Tuning a nanobody against an anti-sigma factor antagonist

The starting design is a nanobody of 120 residues, modelled with its CDR3 loop lying along an exposed strand of its target, an anti-sigma factor antagonist from a Leptospiraceae bacterium. Every statement about binding here comes from a prediction, with structures and outcomes alike computed rather than measured.

The target sequence is: MKIDRREENGILILKLTGRFTLEQVPIMTEIVDSAIEAGDRFIILNMLNITDISSSGLGKIMGISRSLELRNGRLALAEPSPVVEYVLDLARMLDVFPVYRSEEEAIKSFPPVRRH

The starting nanobody sequence is: DVQLVESGGGLVQPGGSLRLSCAASGDVKHIVRIGWYRQAPGKQRELVATINIDGSTNYADSVKGRFTISRDNAKNTVYLQMNSLRPEDTAVYYCNAIDLADWFDYKGYWGQGTLVTVSS

Predicted starting complex, target first:
Amino acid sequence: MKIDRREENGILILKLTGRFTLEQVPIMTEIVDSAIEAGDRFIILNMLNITDISSSGLGKIMGISRSLELRNGRLALAEPSPVVEYVLDLARMLDVFPVYRSEEEAIKSFPPVRRH
Amino acid sequence: DVQLVESGGGLVQPGGSLRLSCAASGDVKHIVRIGWYRQAPGKQRELVATINIDGSTNYADSVKGRFTISRDNAKNTVYLQMNSLRPEDTAVYYCNAIDLADWFDYKGYWGQGTLVTVSS
Repeated sequence: MKIDRREENGILILKLTGRFTLEQVPIMTEIVDSAIEAGDRFIILNMLNITDISSSGLGKIMGISRSLELRNGRLALAEPSPVVEYVLDLARMLDVFPVYRSEEEAIKSFPPVRRH
Repeated sequence: DVQLVESGGGLVQPGGSLRLSCAASGDVKHIVRIGWYRQAPGKQRELVATINIDGSTNYADSVKGRFTISRDNAKNTVYLQMNSLRPEDTAVYYCNAIDLADWFDYKGYWGQGTLVTVSS
């Protein structure tokens, strides 16, 4: 799995490419734990290029969401590929998890940054 | 692996009809859904229609009543009948298949796309 990192408006955006299965959980754990330790609280996973997903991958997404909520943060998903949408629908998460068809919509769902 | 080949695209006048085909080959016995997606220039790829292994279907609101998805299980082929075509239906149409690779492990496959142009 390839992970491209950027920041926009105080939000960490991780663009994921490839497989999100059991073998990829440790790399996601390391990246996210480091980001939370550095003070990130608002994270978007862009899943446009995810080709494979498993219950372990979904479980990791849920764990990240819980960790951020405990810290008054939030996880959102953007641009899920059809296989990701299918798995979210099977888990009955499409209506209750913050999933957006674009990064722009996901960004707008977060609290506005104060302007000076 | 699964291979998907789209066909049936072309140039059509507004109000016209086209029928798209998606032929699936390879290791096809664990496919759980086949669907059509489309992408217009400068826009995000969007869902058009899906058909599940149990025969249930889903349509985007923009195509309901105009498009019909169907399948021929003997040929491993899914069709999209597109009626009452509009200029906003102009896009590259992609077939997508979702395969159960292992229990709870899912993999998606894409075809190469077929161009549909709706223009006078």

Numbering runs sequentially along each chain and follows no antibody scheme. In CDR3, the binder's F104, Y106 and G108 form backbone-to-backbone hydrogen bonds with the target's S55, I53 and T51, respectively, much like neighbouring strands in a sheet. Between them, binder D105 rests against target S54, and binder K107 against target D52.

Beside this strand lies a target helix. The binder's Y106 meets its Y86, V87 and L90, while binder I98 covers its P82, V83 and Y86. From CDR1, V32 and R33 also lean on target Y86, and the binder's Y37, N96 and W110 gather around target P82. Farther out, framework residue Q44 hydrogen bonds to the target's E79 and R101 backbone. Each candidate is built on the working design, meaning the best so far, and compared with it.

The first candidate pairs D105H with G108E in CDR3, and the predicted verdict is a severely impaired binder. Beforehand, D105 touches target S54 and G108 bonds to the backbone of target T51. Afterwards, the nanobody cannot be placed reliably on the target. A glutamate may crowd a spot suited to glycine, but this pair alone cannot separate the two mutations.

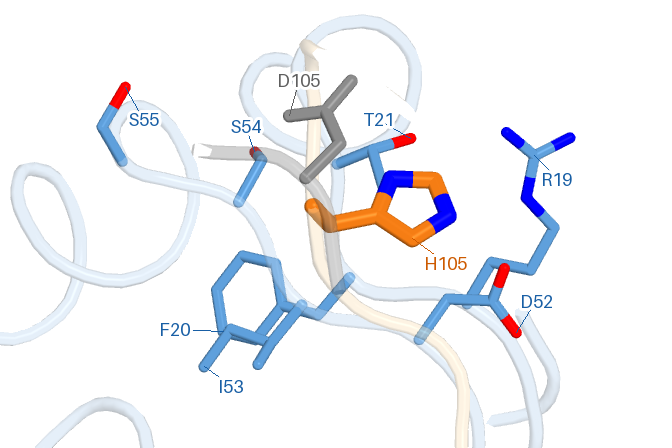
D105H is overlaid on the earlier pose near target T21, D52 and S54, with the old side chain gray, the new one orange and target residues blue. Dashes in these pictures mark polar contacts in a single prediction; the text follows the consensus of the predictions, so the two can differ.

Next come V28T in CDR1 and N52K in CDR2, and the computed outcome is positive for binding. Position 28 makes no lasting target contact as either valine or threonine. Binder N52 only grazes target Y86, while the new lysine grazes both Y86 and D89. A positive charge near that aspartate could help, although such light contacts do not establish which mutation matters. Both enter the working design.

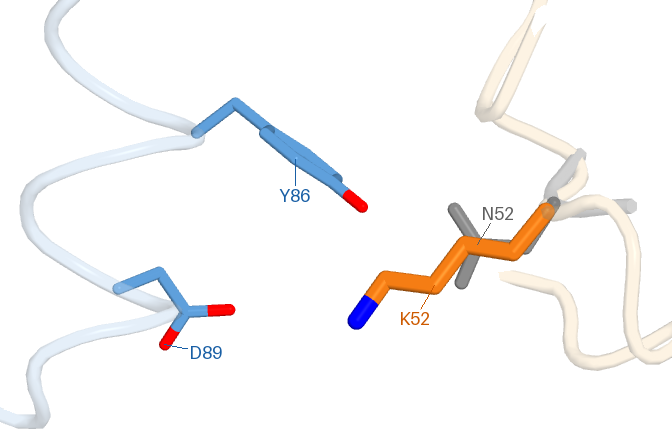
The binder's N52K is shown beside target Y86 and D89.

With I98T and D105P, predicted binding deteriorates sharply. In the working design, I98 covers target P82, V83 and Y86, and D105 now just brushes target T21, I53 and S54. The candidate has no dependable pose. Threonine offers the helix less hydrophobic surface, and proline constrains a backbone that has to follow the target strand, so either could be responsible.

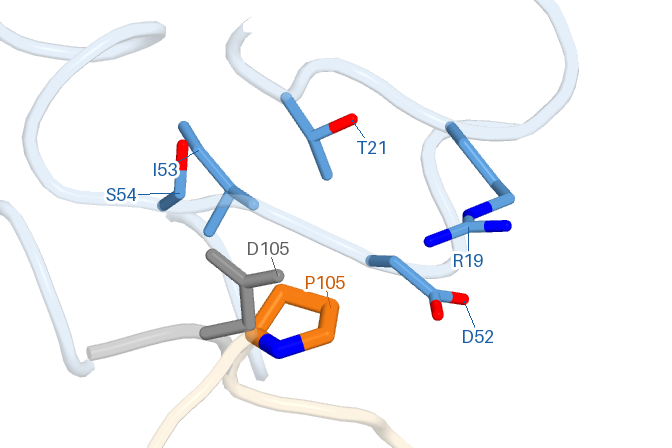
D105P appears with target T21, D52, I53 and S54.

Carrying G108E alone, the nanobody is predicted to perform far worse than the working design. The glycine's backbone bond to target T51 gives way to a complex with no clear arrangement. This time the mutation is isolated, so it is enough to cause the loss. A likely reason is that a long, charged side chain fits poorly where the strand runs beside the start of the helix.

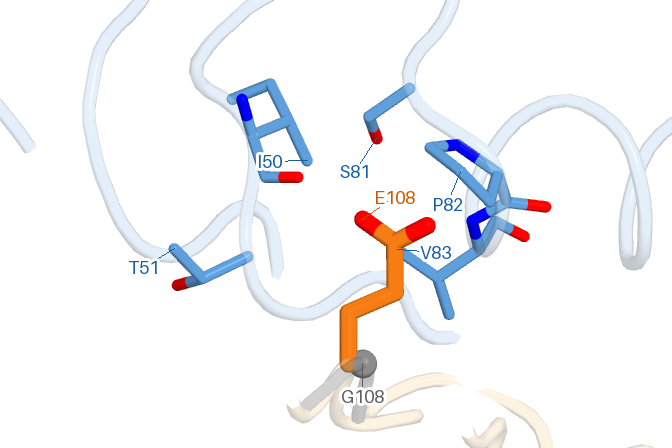
G108E is superimposed on the earlier pose among target T51, S81, P82 and V83.

For I98S with F104I, the modelled verdict is a much weaker binder. I98 had been seated on the target helix, and F104 in light contact with target I53, S54 and S55, but neither replacement can be located with confidence. Small, polar serine would leave much of the helix patch uncovered, while branched isoleucine might alter the loop's backbone preferences. Their separate effects are unknown.

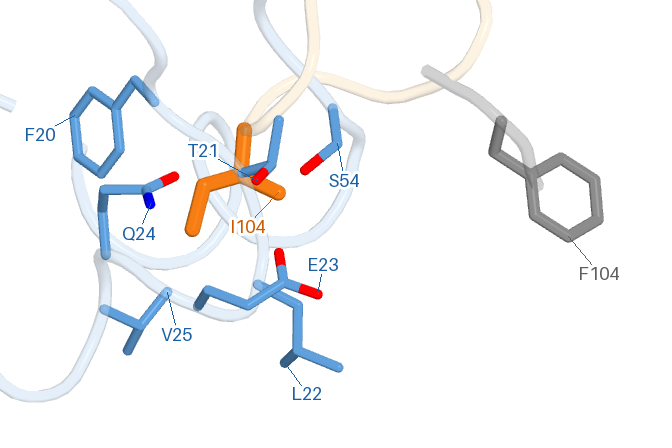
F104I is set on the earlier pose near target T21, L22, E23 and S54.

Computed against the working design, D105T comes out positive for binding. The aspartate skims target T21, I53 and S54, and the threonine does the same while also reaching target D52. Next door, binder F104 recovers the backbone hydrogen bond with target S55 that it had at the start. Threonine suits extended strands, and the swap removes a negative charge near the target's D52, so both shape and charge may contribute. D105T is carried forward alongside V28T and N52K.

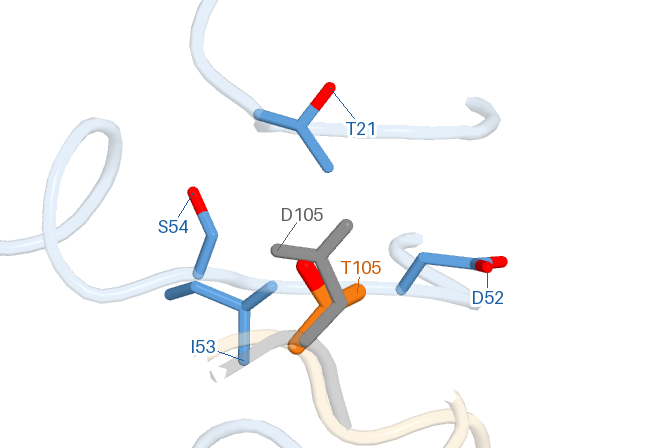
D105T is shown facing target T21, D52, I53 and S54.

G108E is then tried on this updated design, and predicted binding falls steeply. Where glycine pairs with the backbone of target T51, glutamate again leaves no trustworthy pose. The gain at position 105 apparently does little to make room for it farther along the strand.

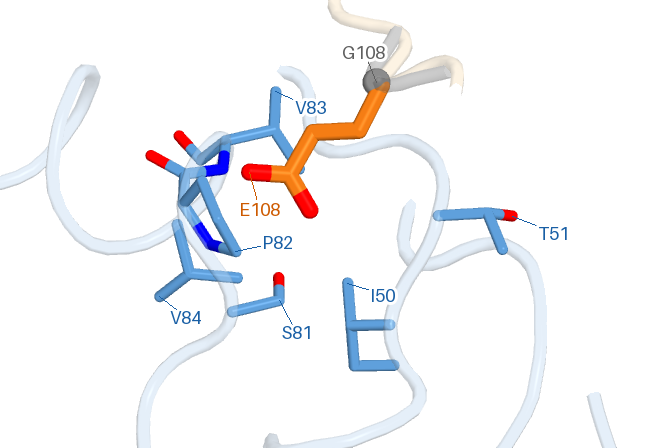
G108E is placed on the earlier pose beside target I50, T51, P82 and V83.

The form combining R33Q, F104M and G108E is expected to perform far worse than the working design. The original residues supply packing against target Y86 and backbone bonds to target S55 and T51, and the mutant has no settled position. Since G108E is already very damaging by itself, this says little about glutamine at 33 or methionine at 104.

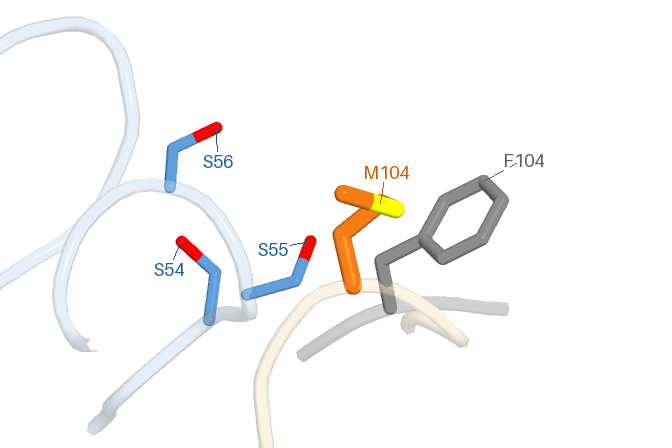
F104M is overlaid on the earlier pose next to target S54, S55 and S56.

The next candidate brings together V32I, I98V and G108Y, and is predicted to be a greatly impaired binder. V32 and I98 normally meet the target helix, both touching Y86, while G108 holds target T51. No reliable contacts can be assigned afterwards. The first two mutations add or remove just one carbon, which makes the bulky ring at 108 the natural suspect, though it is not tested alone.

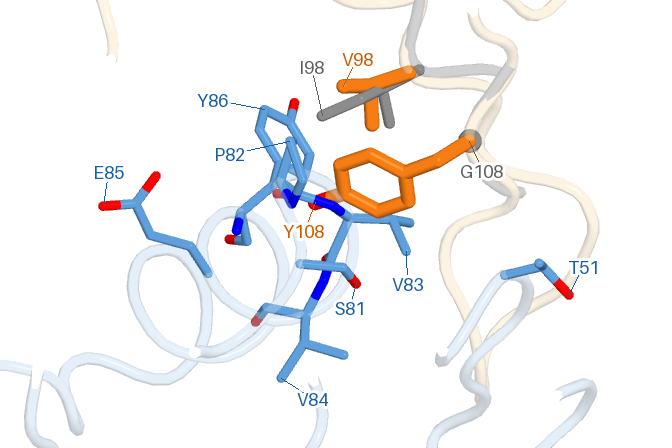
G108Y and I98V are drawn on the earlier pose with target T51, P82, V83 and Y86.

For I98Y plus K107N, the computed outcome is strongly negative. The working design has I98 against target P82, V83 and Y86, and K107 against target D52, whereas the candidate finds no convincing fit. Tyrosine may be too large for the isoleucine's space, and asparagine gives up a positive charge beside an acidic target residue.

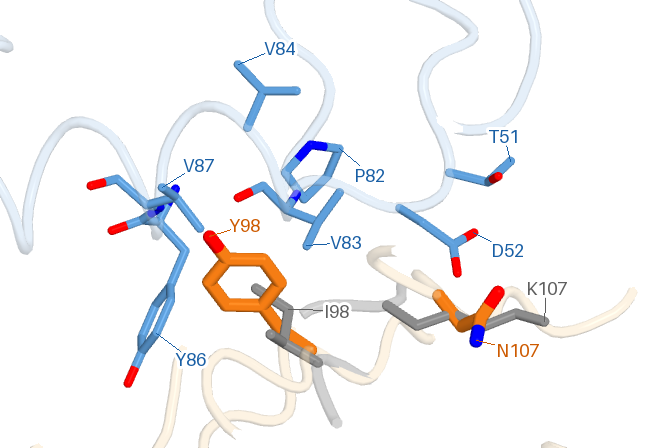
I98Y and K107N are superimposed on the earlier pose near target D52, P82, V83 and Y86.

With Y106R and G108D, modelled binding drops far below that of the working design. Y106 ties the two parts of the site together, with its backbone bonded to target I53 and its ring against target Y86, V87 and L90, while G108 pairs with target T51. After the mutations, the binding mode is uncertain. Arginine would bring a charge into a largely hydrophobic patch, and the aspartate may add a cost of its own.

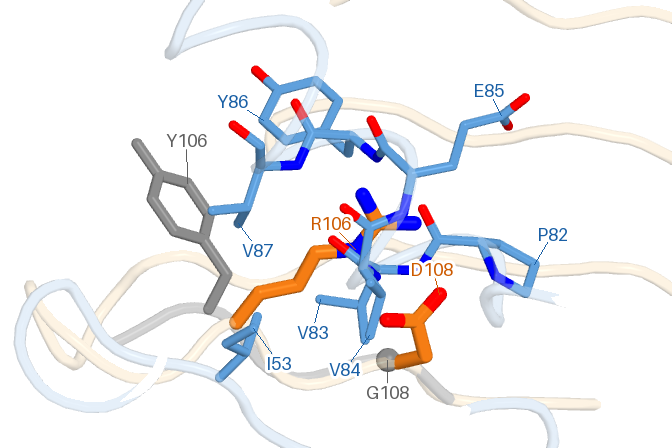
Y106R and G108D are set on the earlier pose with target I53, V83, Y86 and V87.

The F104T, T105I and G108D form performs worse than the working design in the prediction. Position 104 loses its backbone bond to target S55 and keeps only glancing contacts, while I105 settles against target T21. D108 retains the backbone bond to target T51, presses on target P82 and V83, and hydrogen bonds to the V83 backbone. A side chain can therefore be accommodated at 108, yet new contacts do not guarantee a better design. The lost bond at 104, or the cost of taking aspartate out of water, may outweigh them.

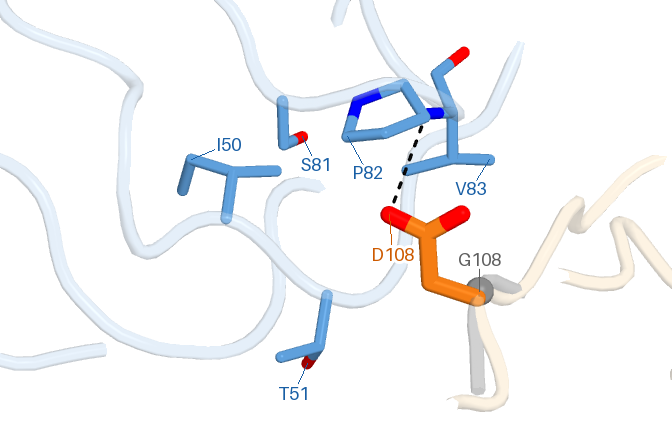
G108D is shown among target T51, S81, P82 and V83.

R33L, T105P and Y106D together yield a badly impaired binder, by prediction. Before the change, R33 and Y106 both touch target Y86, and T105 lies lightly along the target strand. After it, no credible pose emerges. Proline could distort the strand pairing, and aspartate removes the ring that faces the helix, but the blame cannot be divided among the three mutations.

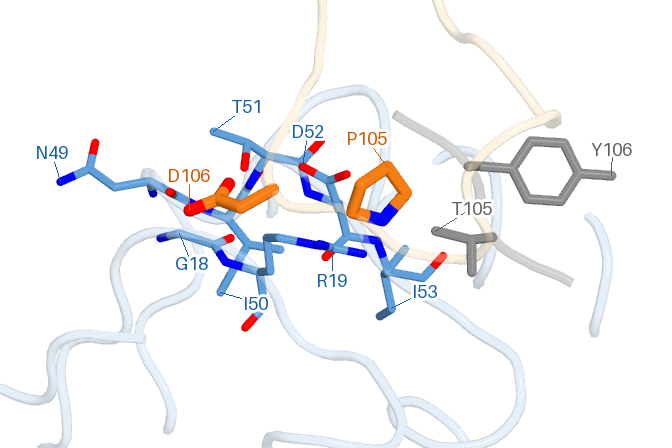
Y106D and T105P are placed on the earlier pose near target R19, T51, D52 and I53.

Computed by itself, Y106D is strongly negative for binding. The tyrosine's bond to target I53 and its packing with target Y86, V87 and L90 give way to an unresolved interface. Aspartate could in principle make the same backbone bond, so the loss points to the side chain. A short, charged group is probably a poor partner for this nonpolar surface.

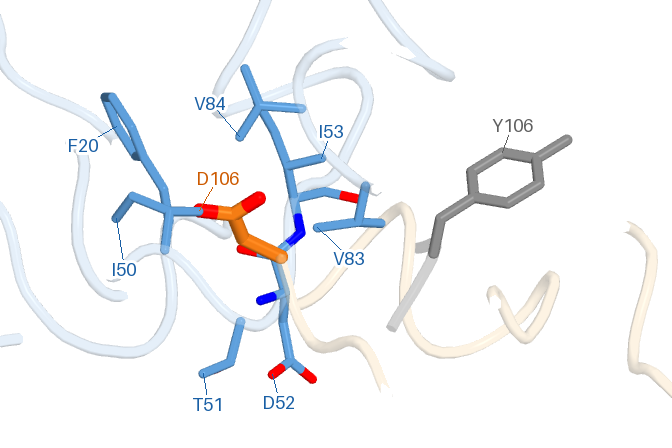
Y106D is overlaid on the earlier pose with target F20, D52, I53 and V83.

With I98F and K107L, expected binding deteriorates greatly. I98's contacts on the target helix and K107's contact with target D52 have no dependable counterparts in the candidate. Phenylalanine keeps position 98 hydrophobic but changes its size and shape, while leucine offers D52 no complementary charge. Either could explain the result.

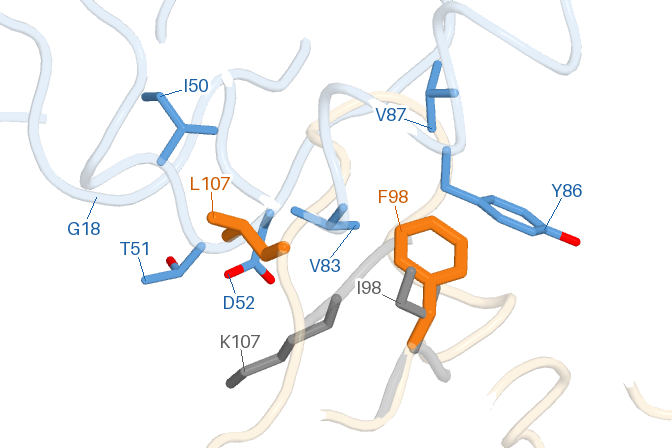
I98F and K107L are drawn on the earlier pose beside target D52, V83, Y86 and V87.

The R33P and I98T form is predicted to fare far worse than the working design. Both new residues still touch target Y86, but T98 no longer reaches target P82 or V83. That fits the idea that isoleucine provides useful coverage of the helix. Proline may also disturb the binder around CDR1, so the loss cannot be assigned to position 98 alone.

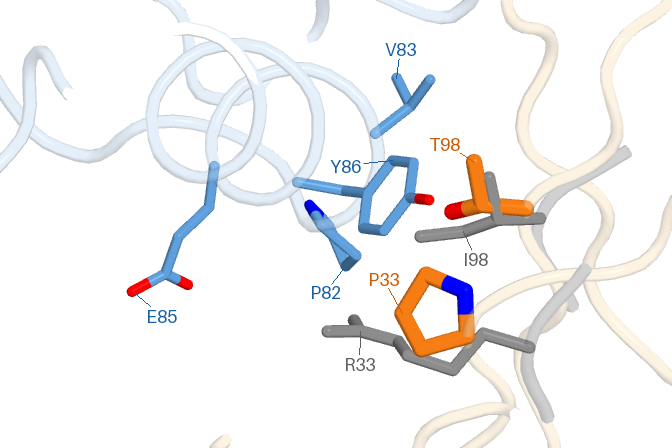
I98T and R33P appear with target P82, V83, E85 and Y86.

For A101I, T105H and Y106F, the predicted verdict is an improved binder. Binder position 101 has no persistent target contact before or after. Where threonine only brushed the target, H105 rests against its T21 and S54 and hydrogen bonds to its D52. F106 keeps the backbone bond to target I53 and the packing with target Y86, V87 and L90, suggesting that the tyrosine hydroxyl is dispensable. Elsewhere, binder F104 gains packing against target S55, and I98 loses its contact with target P82.

The histidine's contacts are an appealing explanation, though none of these mutations is isolated. Its presence here also suggests that G108E was the main problem in the first candidate. All three mutations are kept.

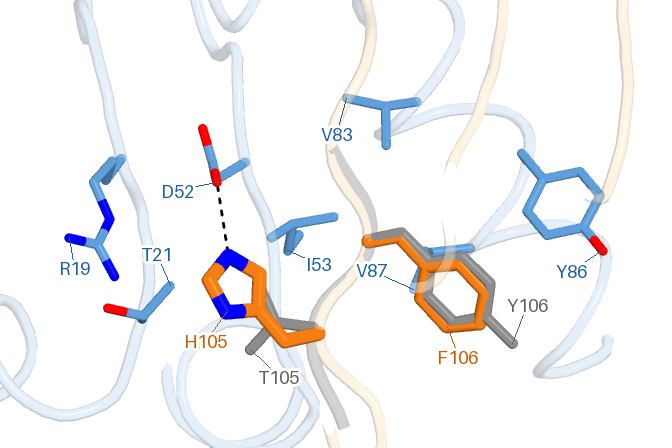
Y106F and T105H are shown with target T21, D52, I53, Y86 and V87.

That candidate is the best design overall, with far better predicted binding than the start and a confidently modelled interface. It differs from the starting nanobody by V28T, N52K, A101I, D105H and Y106F.

Its sequence is: DVQLVESGGGLVQPGGSLRLSCAASGDTKHIVRIGWYRQAPGKQRELVATIKIDGSTNYADSVKGRFTISRDNAKNTVYLQMNSLRPEDTAVYYCNAIDLIDWFHFKGYWGQGTLVTVSS

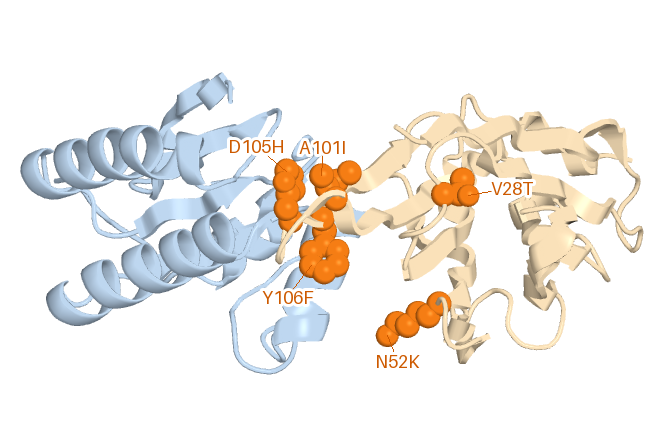
The whole final complex is shown with the target pale blue, the binder pale orange and the side chains that differ from the start as orange spheres.

Against this target, the predictions favor a CDR3 that pairs with the exposed strand while covering the adjacent helix. The backbones of binder positions 104, 106 and 108 carry the pairing with target S55, I53 and T51. Position 106 does best with an aromatic ring, tyrosine or phenylalanine, against target Y86, V87 and L90. Glycine is favored at 108, where every candidate with a side chain loses ground. At 105, threonine is preferred to aspartate near target D52, and the best design uses a histidine that hydrogen bonds to that residue.

The predictions also support keeping a medium-sized hydrophobic isoleucine at 98, along with F104, K107, V32 and R33, although these are only ever changed in combination. Binder Y37, N96 and W110 hold their places around target P82 and remain untested, and a binder lysine at 52 may help near target D89. The clearest things to avoid are glutamate at 108 and aspartate at 106, each enough alone to cause a large predicted loss. With less certainty, the predictions also disfavor proline at 105 and smaller, polar or aromatic replacements at 98.